# Minibinder substitutions against a Kribbella phosphoribosyltransferase domain-containing protein

Target sequence: MGSLYDVTPTVVVGPVSRGALVGALTAAALGVGFVEMRKNQAPATDSDRWVQRTTAPDYRDRHVVFGFRRDLVRAGDRVLLVDDWADTGATAVTARQLVEDSGAQWIGAACIVDALTDARLRHDLPLRALLNVRTL

Starting binder sequence: MSFEELLRRAQRALDGMNDDDSEAMERLFEEDPELGERIIRRLAEVADRFVEQTPDPALKELFRRAFDELLALFRDALRRARRRR

A model of the two together, with the target as the first chain:
């Protein structure tokens, strides 16, 4: 897994819900911090700010707003997104935008099941997976 | 953050899941239930290897529990997809 990326992560980001489980476990295994990417919620807040972005619409013209607290990902961080399932890649693209908005370095995305049909996006993220549905 | 707090956060994330979190998976499973079975079988095999290769006993137990929960969710999604078919 580490040889798939040139740079070792300092932070793992995982989107709620199953991605947060897989992401937290990955962070624990790597010995790094974990940041949950929450969706469709701004926190009720005395806290100062969120970084947030909206996904591209899905096949039913729906979209999701993802975000996390601004102070959890800093310049100098090297961020890996971890999720359980990838089909459109919208979550991973949005996570990259959030990481770059934070001034941190995007490493790429990892997931358990790669069901992404867009080969160009898979390459450009990059996306790596334990299971690729195309080879099952 | 401590391992115990990480696990609590992961468990709360699981408890808060809704149908939208499984939609892509269920759609694939509806279209190809046999592929769904293969995915679940391979995930179980990968989970077993990952747990076996984890040296820390406490972390090994956490991974086993987390993978068992994840597999249960995938199996439930496949079951729901089959009923819709």
């Amino acid at each position: 897994m580490g040889s798939l990326y040139d740079v070792t992560p300092t932070v793992v980001v995982g989107p709620v819900s199953r991605g947060a489980l897989v992401g937290a476990l990955t962070a624990a295994a790597l010995g790094v911090g974990f940041v949950e990417m929450r969706k469709n919620q701004a926190p009720a807040t005395d806290s100062d700010r969120w970084v947030q972005r909206t996904t591209a619409p899905d096949y039913r013209d729906r979209h999701v707003v993802f975000g996390f607290r601004r102070d959890l990902v800093r310049a100098g961080d090297r961020v890996l997104l971890v999720d359980d399932w990838a089909d459109t890649g919208a979550t991973a693209v949005t996570a990259r935008q959030l990481v770059e908005d934070s001034g941190a370095q995007w490493i790429g995305a990892a997931c358990i099941v790669d069901a992404l049909t867009d080969a160009r996006l898979r390459h450009d993220l990059p996306l790596r997976a334990l299971l690729n549905v195309r080879t099952l | 953050m401590s391992f115990e707090e990480l696990l609590r956060r992961a468990q709360r994330a699981l408890d808060g899941m809704n149908d939208d979190d499984s939609e892509a998976m269920e759609r694939l499973f509806e279209e190809d239930p046999e592929l769904g079975e293969r995915i679940i079988r391979r995930l179980a095999e990968v989970a077993d290897r990952f747990v076996e290769q984890t040296p820390d006993p406490a972390l090994k137990e956490l991974f086993r529990r987390a993978f068992d929960e994840l597999l249960a969710l995938f199996r439930d999604a496949l079951r729901r997809a089959r009923r819709r078919r």

All structures and outcomes here are computed, not measured in experiments.

## Glutamate in place of Ala13, lysine in place of Asp21, leucine in place of Phe29

The starting binder is the first baseline. Its Ala13 grazes target Ser17, and Phe29 rests on target Trp85. Its loop residue Asp21 hydrogen-bonds to target Ser17 and Arg18 and forms a salt bridge with target Lys39.

The binder with these substitutions is predicted to underperform the baseline by far, and no reliable pose emerges. Repulsion between the new lysine and target Lys39 is plausible, but cannot be separated from the other changes.

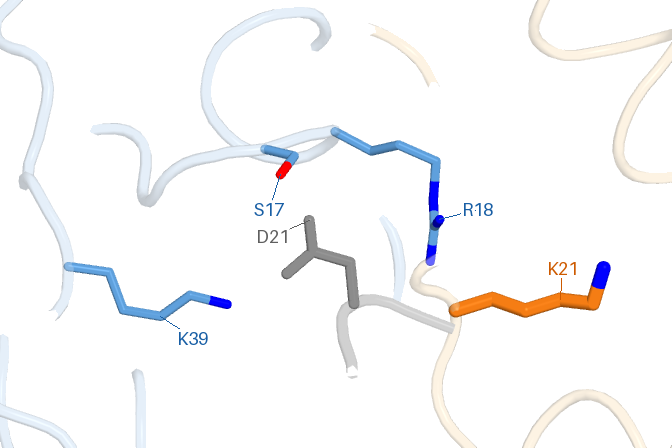
Lysine in place of Asp21 near target Ser17, Arg18 and Lys39, with the old side chain gray, the new one orange and target residues blue. These views use one predicted model apiece and draw its polar contacts as dashes; only those that persist from model to model count as bonds in the text.

## Isoleucine in place of Leu6

Binder Leu6, in helix 1, lies against target Ala24 and Phe34. With isoleucine, the binder is expected to bind about as tightly. The side chain exchanges target Phe34 for Ala28, apparently an even trade of nonpolar contacts.

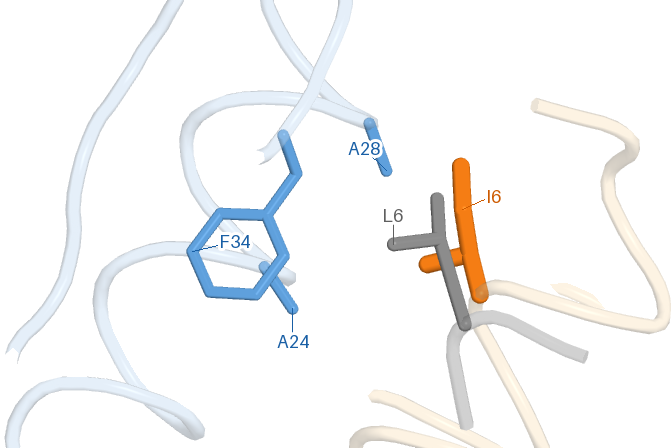
Isoleucine in place of Leu6, with target Ala24, Ala28 and Phe34.

## Tyrosine in place of Arg27

Binder Arg27, in helix 2, hydrogen-bonds to target Tyr59 and pairs with target Asp87. Introducing tyrosine decreases the predicted affinity. The complex cannot be modelled with confidence, though a stiff ring may fit poorly where a flexible chain lay.

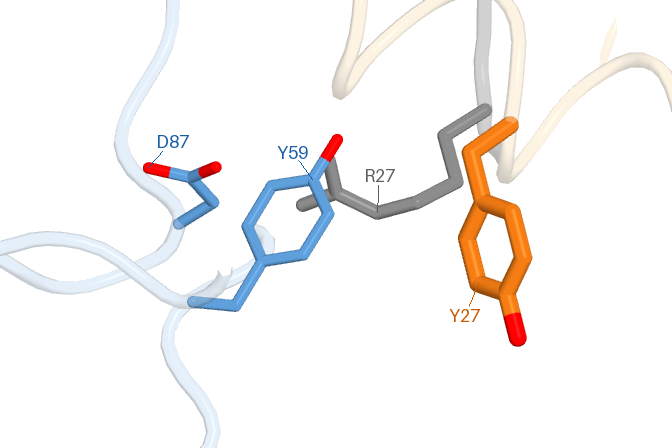
Tyrosine in place of Arg27, with target Tyr59 and Asp87.

## Valine in place of Ala13, methionine in place of Leu14, glutamate in place of Asp21

Binder Ala13 brushes target Ser17, Leu14 contacts target Leu21, and Asp21 engages target Ser17, Arg18 and Lys39. Relative to the baseline, these substitutions leave the modelled association essentially unaltered.

Valine reaches target Ala20 and Leu21, methionine stays on Leu21, and glutamate keeps the Lys39 salt bridge. Preserving each position's chemical character probably explains the tolerance.

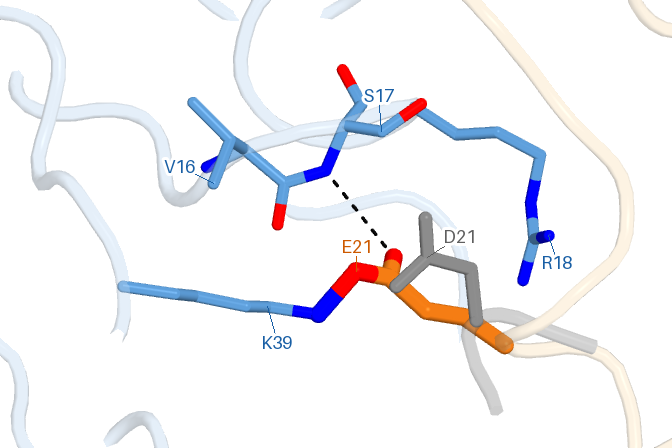
Glutamate in place of Asp21, with target Ser17, Arg18 and Lys39.

## Tryptophan in place of Glu23

Binder Glu23, in helix 2, forms salt bridges with target Arg60 and Arg62 and a hydrogen bond with target Tyr59. The variant carrying tryptophan underperforms the baseline in predicted binding, and its placement is uncertain. A bulky, uncharged ring is probably a poor partner for these arginines.

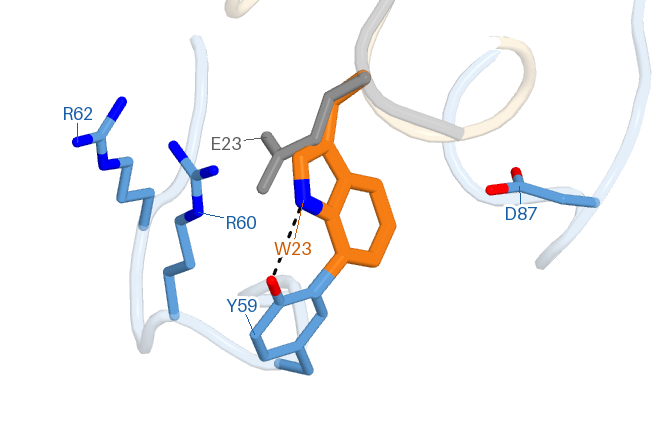
Tryptophan in place of Glu23, with target Tyr59, Arg60 and Arg62.

## Glycine in place of Ala24

Binder Ala24, in helix 2, sits against target Asp87. The binder with glycine roughly matches the baseline in predicted binding. Glycine only skims target Trp85 and Asp87, suggesting that the lost methyl group contributes little.

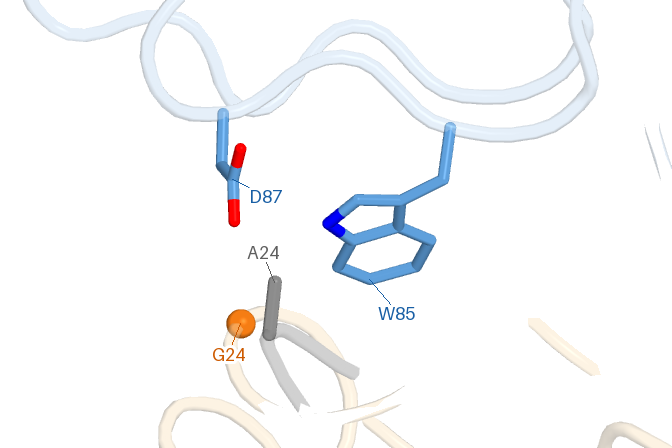
Glycine in place of Ala24, with target Trp85 and Asp87.

## Alanine in place of Arg27

Binder Arg27 still interacts with target Tyr59 and Asp87 in the baseline. With alanine, the binder is predicted to bind about as tightly.

Alanine makes no lasting contact, so the salt bridge seems dispensable. Tyrosine's earlier setback therefore more likely reflects its bulk than the missing charge.

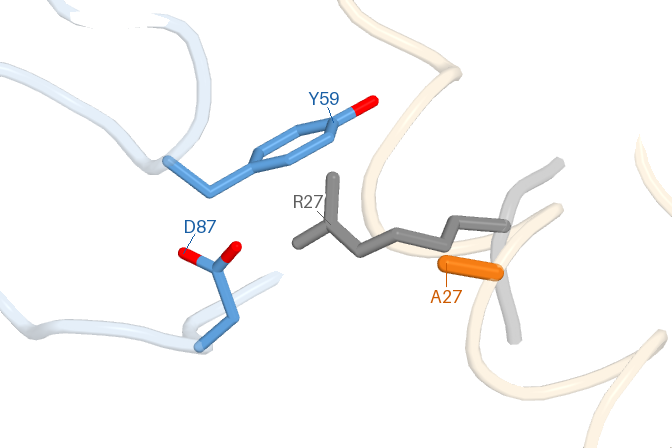
Alanine in place of Arg27, with target Tyr59 and Asp87.

## Leucine in place of Met17

Binder Met17, in the loop after helix 1, lies on target Ser17 and Arg18. Introducing leucine greatly increases the predicted affinity, and this variant becomes the baseline.

Leucine contacts target Arg18 and Leu21. Elsewhere, binder Ala10 meets target Leu25, binder Leu59 meets target Ala28, and the backbone of binder Asp20 hydrogen-bonds to target Arg18. The branched, less flexible side chain may seat the binder better along this target helix.

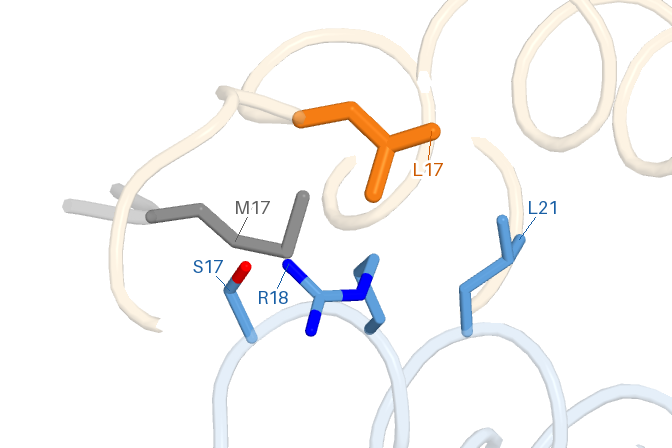
Leucine in place of Met17, with target Ser17, Arg18 and Leu21 and the old binder overlaid on the new pose.

## Isoleucine in place of Met1

Binder Met1 lightly touches target Phe34. Relative to the baseline, isoleucine weakens the computed association.

It grazes target Gly33 instead, while binder Phe3, Ala10 and Leu59 lose contacts with target Ala28, Leu25 and Ala29, respectively. Its own faint contact does not explain these wider changes.

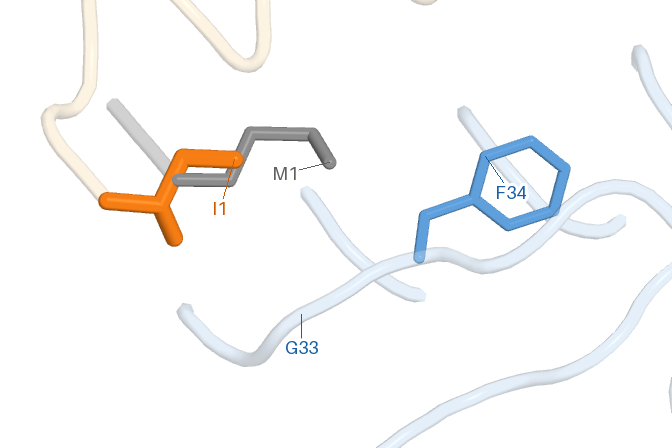
Isoleucine in place of Met1, with target Gly33 and Phe34.

## Isoleucine in place of Leu14

Binder Leu14, in helix 1, rests on target Leu21. The variant carrying isoleucine falls short of the baseline in predicted binding.

Contact with target Leu21 persists, but binder Phe3 and Leu59 leave target Ala28, and binder Ala10 leaves target Leu25. Branching next to the backbone, which leucine and methionine both lack, may shift the helix.

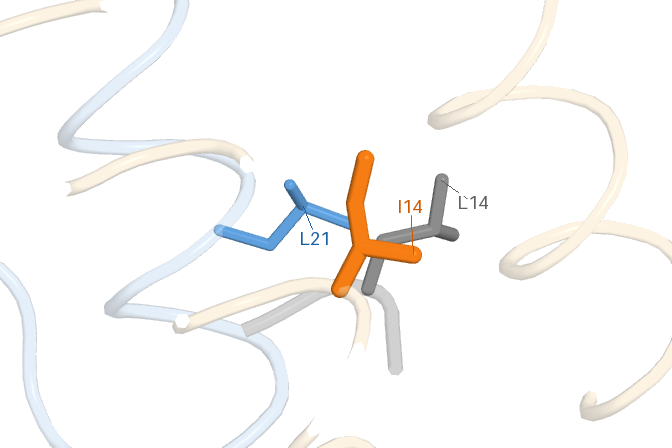
Isoleucine in place of Leu14, with target Leu21.

## Threonine in place of Ala13

Binder Ala13, in helix 1, now contacts target Leu21. The binder with threonine is predicted to underperform the baseline.

Threonine touches target Ala20 as well as Leu21, but binder Ala10 and Leu59 lose their packing on the same target helix. Similarly shaped valine was tolerated in an earlier combination, so the hydroxyl may be what suits this nonpolar patch poorly.

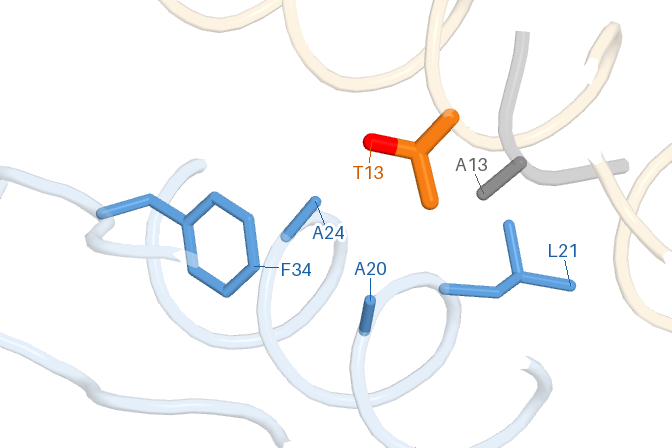
Threonine in place of Ala13, with target Ala20, Leu21, Ala24 and Phe34.

## Leucine in place of Asn18

The binder's loop residue Asn18 has only glancing contact with target Ser17 and Arg18. With leucine, the binder is expected to bind far less tightly.

Leucine finds no stable partner, and the backbone hydrogen bond from binder Asp20 to target Arg18 disappears, as does binder Ala10's contact with target Leu25. A small polar residue may be needed to shape this loop.

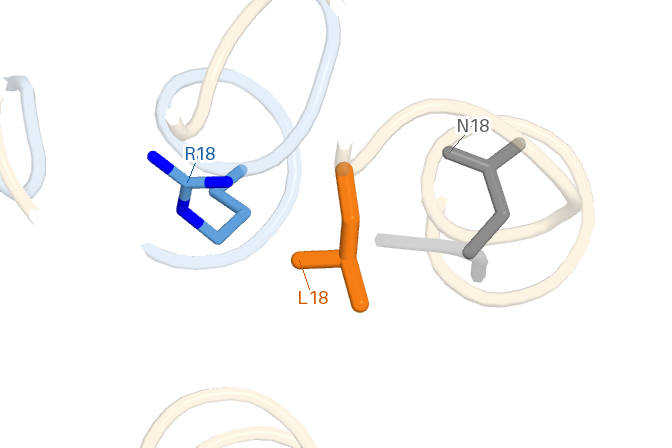
Leucine in place of Asn18, with target Arg18 and the old binder superimposed on the new pose.

## Proline in place of Ala10, glutamate in place of Leu14, glutamine in place of Ala66

Binder Ala10 contacts target Leu25, while binder Leu14 and Ala66, the latter in helix 4, contact target Leu21. Introducing these substitutions sharply decreases the predicted affinity and leaves no dependable pose.

Proline could disrupt helix 1, and the other two bring polar groups to a hydrophobic surface. Their individual effects are unknown.

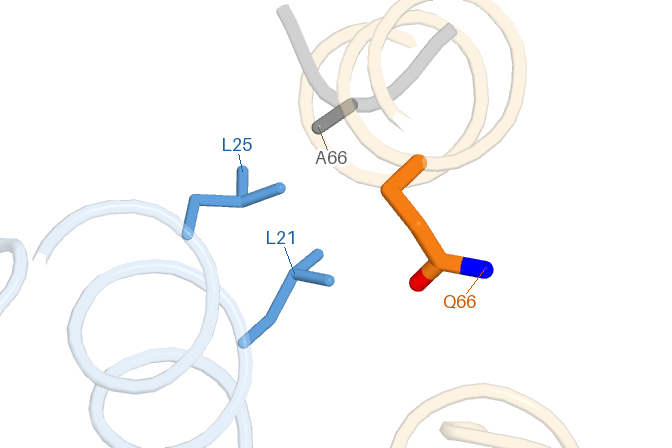
Glutamine in place of Ala66, with target Leu21 and Leu25.

## Asparagine in place of Leu6

In the baseline, binder Leu6 lies against target Ala27 and Ala28. Asparagine strengthens the modelled association and is carried forward.

It keeps the contact with target Ala28 and hydrogen-bonds to the backbone of target Val32. Farther away, binder Ile39 gains target Val133 and binder Phe67 gains target Leu130, although binder Leu28 loses its packing on target Trp85. The amide probably helps by satisfying a backbone group, which leucine and isoleucine cannot do.

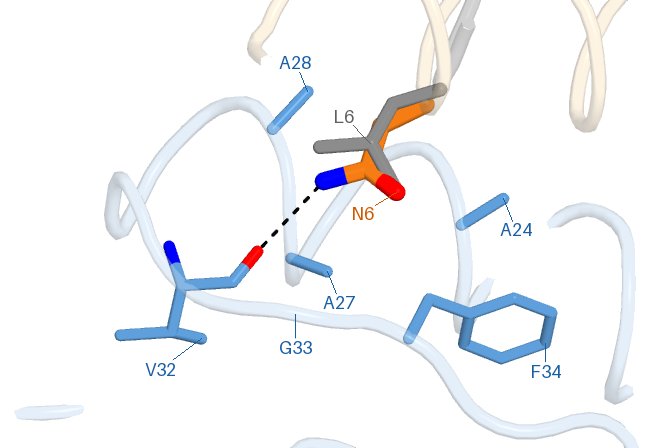
Asparagine in place of Leu6, with target Ala28, Val32 and Phe34.

## Serine in place of Asn6, tyrosine in place of Ser22, phenylalanine in place of Leu73

Binder Asn6 contacts target Ala28 and the Val32 backbone, while binder Ser22 and Leu73 both skim target Arg18. The variant carrying these substitutions falls far below the baseline in predicted binding.

Serine stays on target Ala28 but lacks the Val32 hydrogen bond, perhaps being too short. Tyrosine settles against target Arg18, and phenylalanine has no consistent contact. Any of them could contribute to the decline.

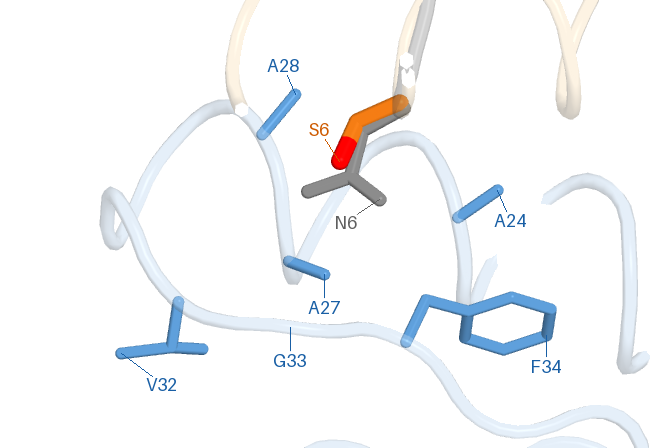
Serine in place of Asn6, with target Ala28, Val32 and Phe34.

## Leucine in place of Arg9, glycine in place of Ala24, tyrosine in place of Phe74

Binder Arg9 brushes target Ala24, Phe34 and Glu36. Binder Ala24 contacts target Asp87, and binder Phe74, in helix 4, rests on target Trp85. The binder with these substitutions is predicted to outbind the baseline, and all three are carried forward.

Tyrosine keeps the Trp85 packing and adds a hydrogen bond to target Asp84, while leucine and glycine touch the target only lightly. Glycine alone was neutral on the starting binder. The new hydrogen bond is a plausible explanation, but no variant isolates it.

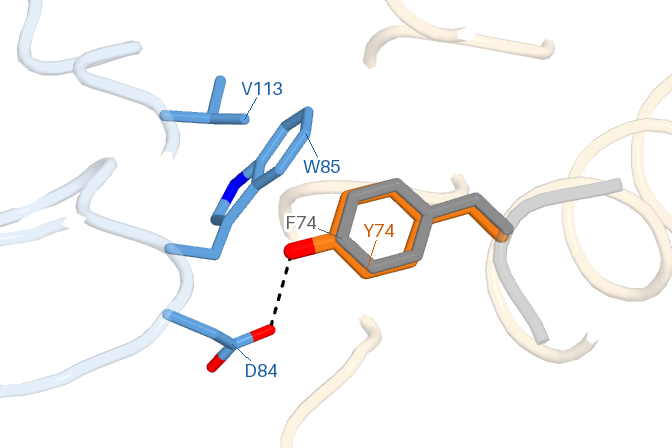
Tyrosine in place of Phe74, with target Asp84, Trp85 and Val113.

## Threonine in place of Asn18

Binder Asn18 now hydrogen-bonds to target Ser17 through both backbone and side chain. With threonine, the binder is expected to bind about as tightly.

Only the backbone bond remains. Given the result with leucine, small size and polarity seem more important here than the amide itself.

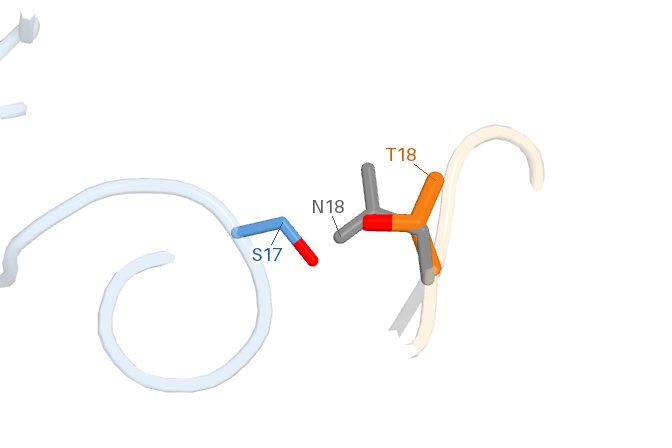
Threonine in place of Asn18, with target Ser17.

## Proline in place of Leu17, glutamate in place of Asp21, glycine in place of Leu28

Binder Leu17 contacts target Arg18 and Leu21, and Asp21 pairs with target Lys39. Binder Leu28, in helix 2, grazes target Trp85, Ala115 and Val133. Introducing these substitutions greatly decreases the predicted affinity.

Proline merely brushes target Ser17, glutamate skims target Arg18 without the salt bridge, and glycine has no lasting contact. Since glutamate was tolerated earlier, a loop distorted by proline or a helix loosened by glycine seems likelier, though neither is isolated.

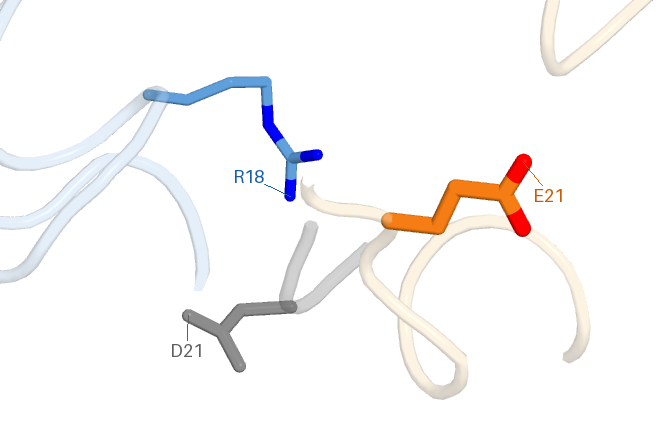
Glutamate in place of Asp21, with target Arg18 and the old binder overlaid on the new pose.

## Tryptophan in place of Asn6, glutamine in place of Glu23, methionine in place of Ile39

Binder Asn6 engages target Ala28 and Val32, and Glu23 pairs with target Arg62 while lying near the like-charged Asp58. Binder Ile39, in helix 3, contacts target Trp85, Val113, Val133 and Leu136. Relative to the baseline, these substitutions greatly weaken the computed association.

Tryptophan retains the Val32 hydrogen bond and reaches target Gly31. Glutamine trades the salt bridge for a hydrogen bond to target Tyr59, and methionine loses target Val133. Binder Phe3, Ala10 and Phe29 also lose packing. Crowding, lost charge and a poorer hydrophobic fit are all possible causes.

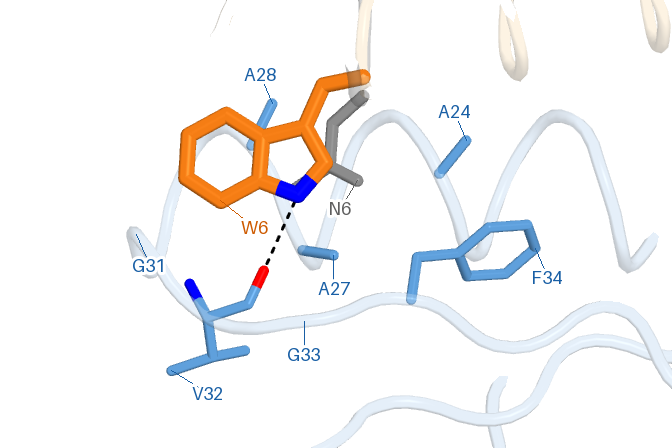
Tryptophan in place of Asn6, with target Ala28, Gly31 and Val32.

## The resulting design

The best design overall carries asparagine in place of Leu6, leucine in place of Arg9, leucine in place of Met17, glycine in place of Ala24 and tyrosine in place of Phe74. It is predicted to bind far better than the starting binder, with a confidently modelled interface.

Final binder sequence: MSFEENLRLAQRALDGLNDDDSEGMERLFEEDPELGERIIRRLAEVADRFVEQTPDPALKELFRRAFDELLALYRDALRRARRRR

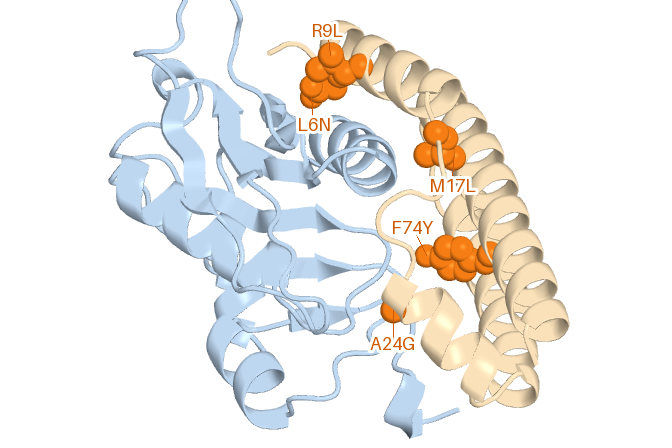
The whole final complex, with the target pale blue, the binder pale orange and the side chains that differ from the start as orange spheres.

## What this target wants from a binder

The predictions favor close nonpolar packing along the target helix bearing Leu21, Leu25 and Ala28. The binder supplies this with leucine at 14, 17 and 59, alanine at 10, 13 and 66, and phenylalanine at 3 and 63. Leucine at 17 gives the largest predicted gain from a single substitution. A second hydrophobic area, around target Trp85, Val113 and Leu130 to Leu136, is covered by binder residues including Met25, Phe29, Ile39, Leu43 and Val46.

At the margins, the predictions favor well-placed polar groups: binder Asn6 for the target Val32 backbone, a small polar residue at 18 beside target Ser17, and acids at 21 and 23 facing target Lys39 and Arg62. Binder Tyr74, reaching target Asp84, is supported only as part of a combination. Binder positions 24 and 27 tolerate smaller side chains.

The predictions disfavor tryptophan at binder position 23, tyrosine at 27, leucine at 18, isoleucine at 1 or 14, and threonine at 13. Prolines at 10 and 17 appear only in combinations with much weaker predicted binding. An added local contact can come with a weaker prediction overall, so each substitution is best judged by whether packing along the target helix survives.